The target was the soluble secreted antigen MPT53 of Actinomycetes: MPRRLTASLAAAAILLAACGPSNAESERSDNAASTPPAAHGQTARVPTQLQFSAKTLDGQPFSGESLSGRPSVLWFWAPWCPRCQRDAPTVAQVAAANAAVTFVGVAARAQLSDMRSFVDTYRLGGITQLDDTDGTIWARFGVTHQPAYAFVDSKGSVDVVKDSMPESQLTERVRALAAR

The starting binder was a nanobody, numbered sequentially along its chain: QVQLVESGGGVVQTGDSLMLSCTVSGHTSNIYQAGWFRQTPRKQREFVAAIKWRDGSTIYGNSVKGRFTVSRDNAKNMVYLRMNSLKPEDTAVYFCAVWISTTDDFDSGDYDEYWGQGTQVTVSS

Computed backbone of the complex, before any changes:
């Protein structure tokens, strides 16, 4: 009895990466107004944006939930990006000066080896660096273009700035974040 | 308005060399950086190479380092990619990109990003 081999129809899904040119400057979230008093003793829920699993650029497991309950900054970058290259020394300096705030780099839009080379070049090894070559963490924060910053306070409130950030602005935001 | 047009793509054999060109036209007085990217079916766009316009310093994707060379001609507003020792895995659509400062202050970090339409490179075994 001959077995019928049914050829499976391979549906070719053409996924076009939305890396099209953008002439729009990123929107800025100017939510630096005075912080309202927070209720003392509130336990922050883990925001959905932090409910992810990832690997560091060194292949170590990382849980986004580990950032819950403490102030953090996620920095979204690509190694070929001019604004990211300019921001990198500033991010390293501000992170080192503000140990009360956890900095996490979220690298994407390049090969893993290029992202590691960027970390070495700009001496970013003191900051936890995540492999987001799949773009899933970027998507969780609504980030489509680099650089961007997510400011997460200890209560789980998330504020995303879709732009490069001068040192004075980053320092001010980080210190305000630490005080909340 | 800025336009980028790539040329020089085609079909070549494994081990061959090919040179791509990109003409940058329009309002181009403040080019900061130019670069090359490529895209294969089923994959996201991959970084290939970039060059800083003022000082000519370069960065390469690790998959092409040592085989590809990016260069530019400031006077002609041209960007080049010389590809040596081509492999079947280099088959892709290659895109030129430029970053142009939106202000006279190059240190502001405000750049507009422009892309070409791409040119096909096919490397046969």
């Amino acid at each position: 009895m001959p077995r019928r081999l049914t050829a499976s129809l391979a549906a070719a899904a053409i996924l076009l990466a939305a890396c099209g040119p953008s002439n729009a400057e990123s929107e800025r979230s100017d939510n630096a107004a005075s912080t309202p008093p927070a209720a003392h003793g509130q336990t922050a829920r883990v925001p959905t944006q932090l409910q992810f699993s990832a690997k560091t650029l060194d292949g170590q497991p990382f849980s986004g939930e580990s950032l819950s309950g403490r102030p953090s900054v996620l920095w979204f970058w690509a190694p070929w990006c001019p604004r990211c290259q300019r921001d990198a020394p500033t991010v390293a300096q501000v992170a080192a000066a503000n140990a009360a705030v956890t900095f996490v780099g979220v690298a994407a839009r390049a090969q893993l080896s290029d992202m590691r080379s960027f970390v070495d070049t700009y001496r970013l090894g003191g900051i936890t660096q995540l492999d987001d070559t799949d773009g899933t963490i970027w998507a969780r924060f609504g980030v489509t273009h680099q650089p961007a910053y997510a400011f997460v306070d200890s209560k789980g409130s998330v504020d995303v700035v879709k732009d490069s950030m001068p040192e004075s602005q980053l320092t001010e935001r980080v210190r305000a974040l630490a005080a909340r | 308005q800025v336009q980028l047009v790539e040329s020089g793509g085609g079909v070549v054999q494994t081990g061959d060399s090919l040179m791509l060109s990109c003409t940058v036209s329009g309002h181009t007085s403040n080019i900061y950086q130019a670069g090359w990217f490529r895209q294969t079916p089923r994959k996201q766009r991959e970084f290939v190479a970039a060059i800083k316009w003022r000082d000519g310093s370069t960065i390469y994707g690790n998959s092409v380092k040592g085989r590809f060379t990016v260069s530019r001609d400031n006077a002609k507003n041209m960007v080049y990619l010389r590809m040596n020792s081509l492999k079947p895995e280099d088959t892709a659509v290659y895109f030129c990109a430029v970053w142009i400062s939106t202000t006279d202050d190059f240190d502001s970090g405000d750049y507009d990003e422009y892309w070409g339409q791409g040119t096909q490179v096919t490397v046969s075994s």

All structures and binding outcomes below were computational estimates, and none was measured.

The first mutant, p.Tyr114Arg in the binder's CDR3 loop, was computed to be neutral. Neither side chain held a steady contact with the target, and although the pose shifted, the starting design remained the template.

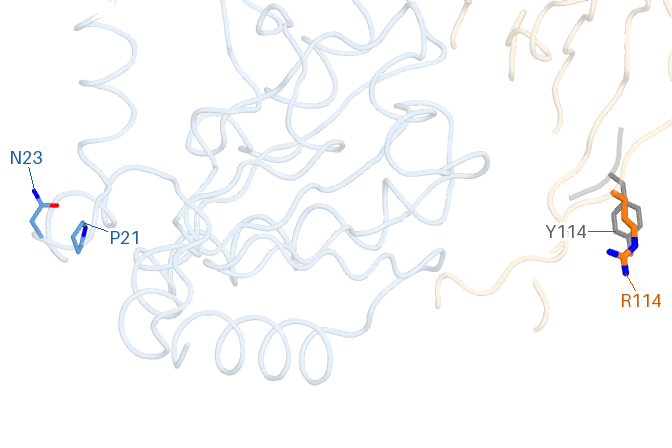
The p.Tyr114Arg site, with the old side chain in gray, the new one in orange, and target Pro21 and Asn23 in blue. In every panel, a dashed line is a polar contact in that particular model; only those that persist from model to model count as bonds in the text.

Also in CDR3, p.Asp110Tyr was predicted to be tolerated, without benefit, and was not kept. The aspartate had grazed target Arg83, while the tyrosine, in a shifted pose, grazed target Asp163, so one marginal contact replaced another.

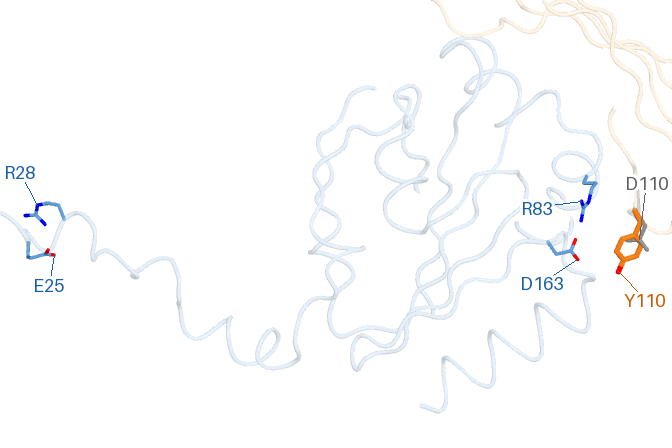
The p.Asp110Tyr site with target Glu25, Arg28, Arg83 and Asp163.

The CDR3 mutant p.Glu113Thr underperformed in silico and was dropped. The pose moved, but neither residue engaged the target steadily, so the contacts did not explain the loss.

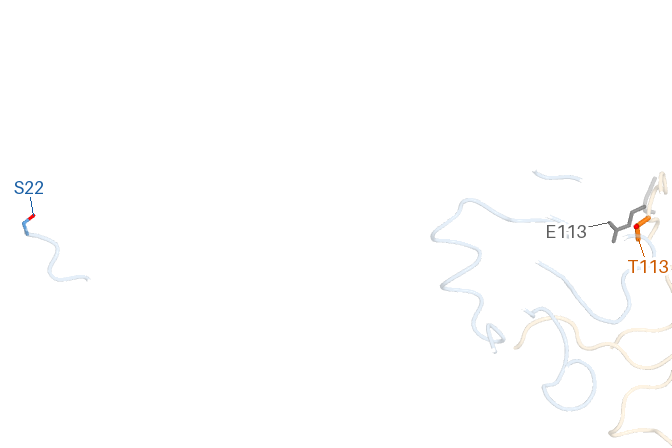
The p.Glu113Thr site with target Ser22.

In CDR2, p.Lys52Ser was predicted to destabilize the complex and was set aside. Lysine had just reached target Gln85, whereas serine found no steady partner in the altered pose. Side-chain length may have mattered, although the lost contact was faint.

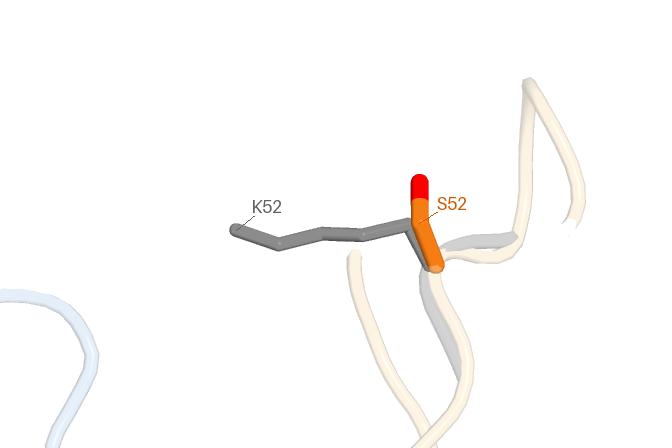
The p.Lys52Ser site, with the old binder laid onto the new pose and no target residue close enough to draw.

A double mutant, p.Ile59Leu in CDR2 with p.Asp112Tyr in CDR3, was predicted to bind more tightly and became the template. Isoleucine had brushed only target Pro79, while leucine, which branches farther from the backbone, also brushed Trp80 and Gln85. Position 112 made no steady contact before or after. As the pose shifted, binder Tyr111 lost a backbone hydrogen bond to target Arg83, and binder Asp110 came near the like charge of target Asp163. The gain could not be assigned to either mutation alone.

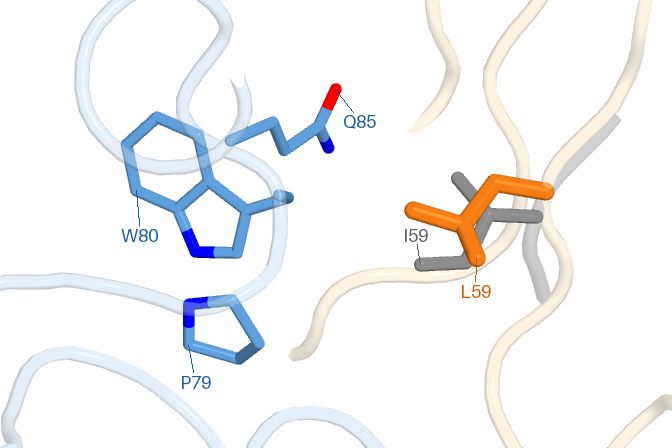
The p.Ile59Leu site with target Pro79, Trp80 and Gln85.

On this template, p.Phe106Met in CDR3 made no appreciable difference in silico and was not retained. The phenylalanine's backbone had hydrogen-bonded to target Arg86, and methionine kept no steady contact, suggesting that this bond contributed little.

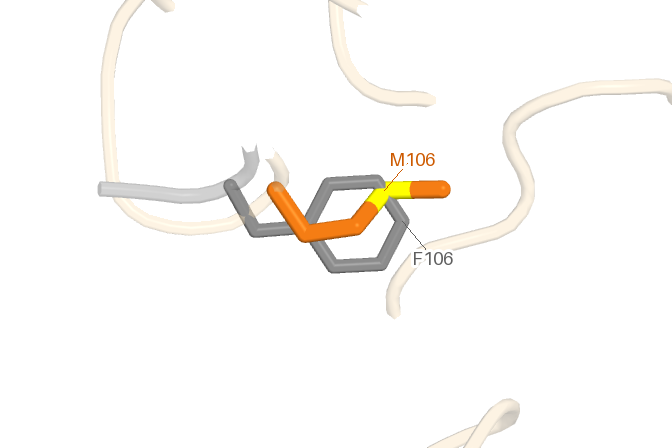
The p.Phe106Met site, with the old binder laid onto the new pose and no target residue within drawing range.

The CDR3 mutation p.Trp99Ile was predicted to be severely damaging and was rejected. Tryptophan had rested against target Trp80 and Pro82, and without it the binder could not be placed reliably. A broad indole ring probably covered these two target rings in a way that a smaller aliphatic group could not.

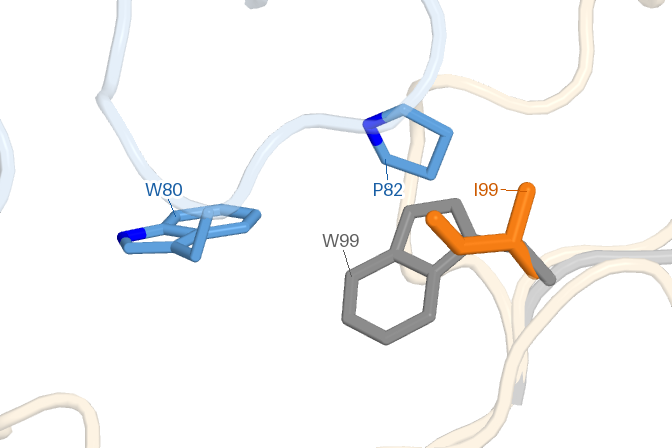
The p.Trp99Ile mutant laid onto the earlier pose, with target Trp80 and Pro82.

The mutation p.Asp110Asn in CDR3 was computed to be strongly favorable and was carried forward. Aspartate had lain near target Asp163, whereas the similarly sized, neutral asparagine only skimmed target Arg83. In the rearranged complex, binder Lys52 settled against target Pro82, binder Leu59 packed against target Trp80, and binder Asn62 gained a hydrogen bond to target Asp114. In exchange, binder Trp99 and Tyr111 stopped packing against target Pro82, and binder Phe106 lost its backbone bond to target Arg86.

Relief of charge repulsion was a plausible cause of the gain. Tyrosine had also removed this charge, to no advantage, but on a template in which the two aspartates had not yet drawn close.

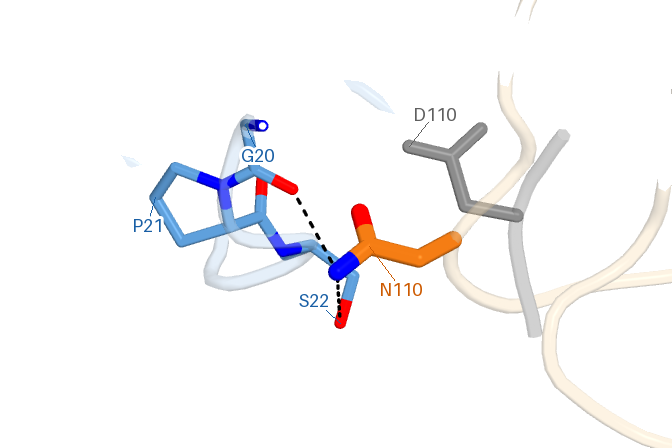
The p.Asp110Asn site, with the old binder laid onto the new pose and target Gly20, Pro21 and Ser22.

Together, p.Gln33Trp in CDR1 and p.Leu59Trp in CDR2 were predicted to destabilize the complex greatly, and neither was kept. Glutamine had hydrogen-bonded to the backbone of target Trp80 and lain against Pro82, while leucine had packed against that same Trp80. The mutant had no dependable pose. Two bulky rings may have crowded this loop, or the hydrogen bond may have been missed, but the effects could not be separated.

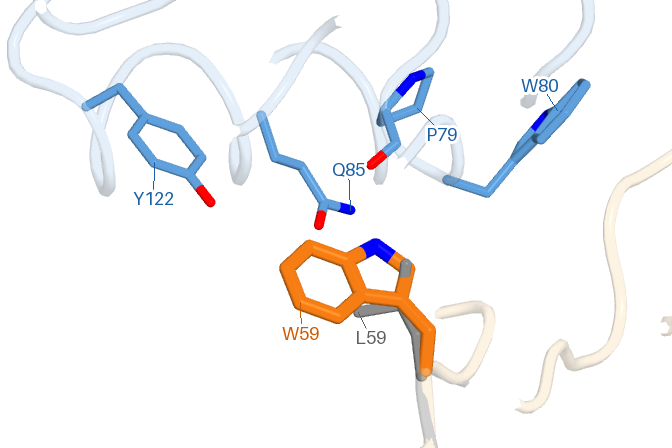
The p.Leu59Trp site, with the mutant laid onto the earlier pose and target Pro79, Trp80, Gln85 and Tyr122.

With p.Tyr32Phe in CDR1, the binder outperformed the template in silico and replaced it. Tyrosine had lightly touched target Pro82 and Arg83, and phenylalanine kept only the light contact with Arg83. The hydroxyl appeared dispensable, though such marginal contacts did not account for the improvement.

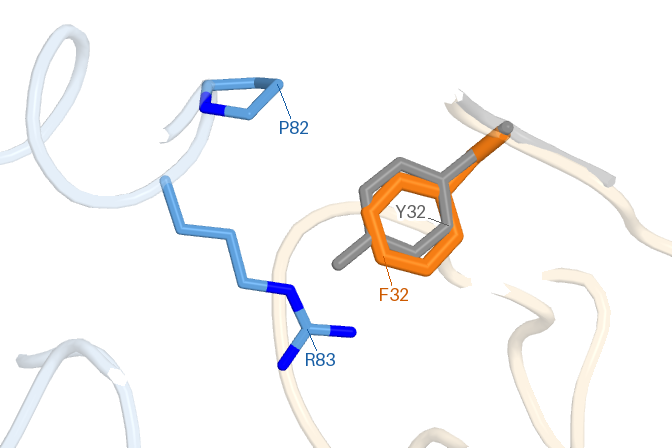
The p.Tyr32Phe site with target Pro82 and Arg83.

The CDR3 mutant p.Glu113Ser was predicted to bind far more weakly and was discarded. In this template, the glutamate formed a salt bridge with target Arg109 and lay against His145, and serine did neither. The pose shifted, bringing binder Phe32 onto target Pro82 but undoing the packing of binder Lys52 and Leu59 and a hydrogen bond from binder Asn62 to target Asp114. Like the threonine result, this suggested a need for a long, acidic side chain, although the salt bridge was evident only in the later template.

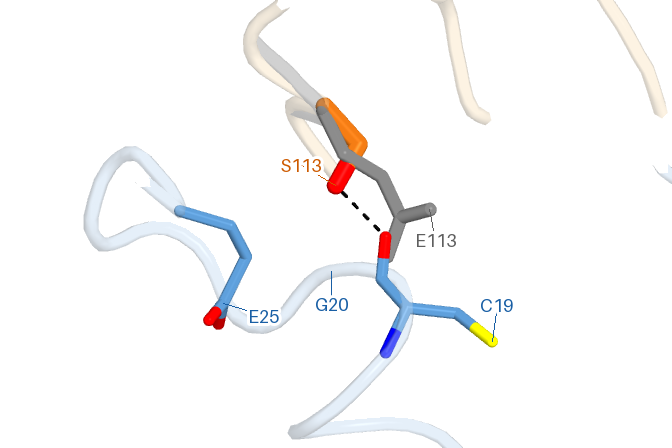
The p.Glu113Ser site, with the old binder laid onto the new pose and target Cys19, Gly20 and Glu25.

Predicted binding was essentially unchanged by p.Phe106Ile in CDR3, and the template stood. Both residues made a backbone hydrogen bond to target Arg83, an interaction that did not require an aromatic side chain.

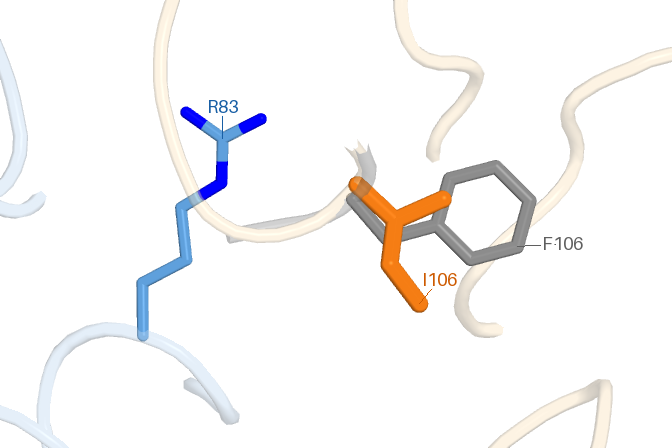
The p.Phe106Ile site with target Arg83.

At the neighboring position, p.Asp107Glu was computed to be neutral and was not adopted. The longer acid preserved the salt bridge and packing with target Arg86 and the backbone hydrogen bond to Ser164, losing only a backbone bond to Arg86. Keeping the charge pair probably sufficed.

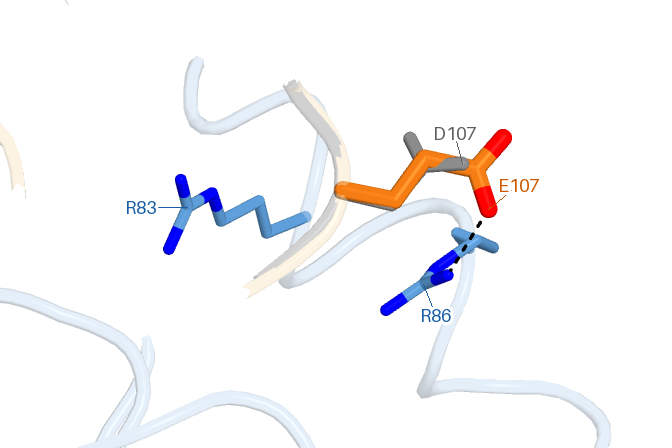
The p.Asp107Glu site with target Arg83 and Arg86.

The CDR2 mutation p.Lys52Phe was computed to be highly unfavorable and was abandoned. Lysine had packed against target Pro82, but phenylalanine yielded no trustworthy pose. Since serine had also underperformed, the site seemed to prefer lysine's flexible reach, or its charge, to either a short side chain or a rigid ring.

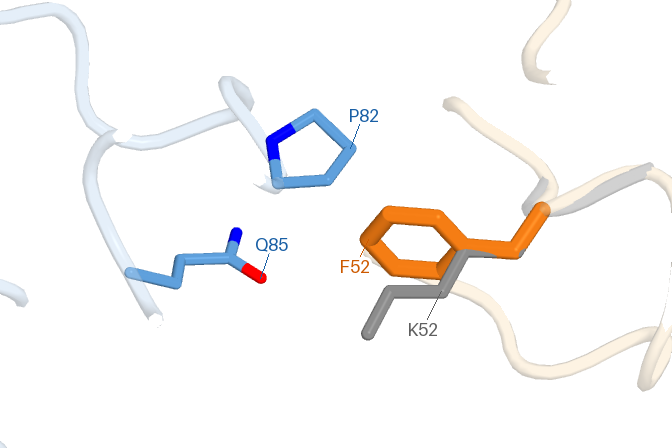
The p.Lys52Phe mutant laid onto the earlier pose, with target Pro82 and Gln85.

In CDR3, p.Trp99Asp underperformed by a wide margin in silico and was not kept. The template's tryptophan lay against target Trp80, and the mutant could not be positioned with confidence. As with isoleucine, loss of the large aromatic surface was the likely cause, perhaps compounded by placing a charge beside a nonpolar ring.

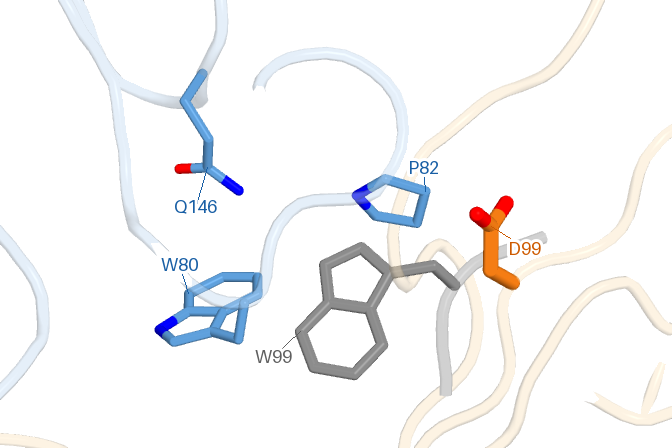
The p.Trp99Asp site with target Trp80, Pro82 and Gln146.

The best design carried p.Tyr32Phe, p.Ile59Leu, p.Asp110Asn and p.Asp112Tyr. It had a confidently modelled interface and was predicted to bind far more tightly than the starting nanobody.

Its sequence was: QVQLVESGGGVVQTGDSLMLSCTVSGHTSNIFQAGWFRQTPRKQREFVAAIKWRDGSTLYGNSVKGRFTVSRDNAKNMVYLRMNSLKPEDTAVYFCAVWISTTDDFDSGNYYEYWGQGTQVTVSS

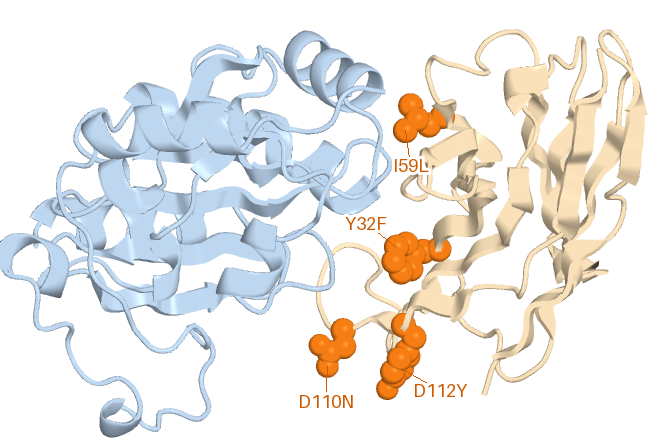
The whole final complex, with the target in pale blue, the binder in pale orange and the mutated side chains as orange spheres.

Overall, the predictions favored a binder that surrounded target Trp80 with aromatic Phe37, Phe47 and Trp99 and aliphatic Leu59. Binder Gln33 bonded to that loop's backbone and joined Lys52 against target Pro82. In CDR3, the predictions favored complementary charges: either acid at 107 for target Arg86, and glutamate at 113 for target Arg109. Binder Tyr111 engaged target Arg83, His145 and Gln146, while the polar framework residues Glu46 and Asn62 bonded to the target between Gln111 and Ser117, although these three binder positions were never varied.

A neutral amide was preferred at binder position 110 and phenylalanine at 32, while 106 tolerated other hydrophobic residues. The predictions argued against an acid close to target Asp163, against replacing binder Lys52, Trp99 or Glu113, and against introducing tryptophans at 33 and 59 together.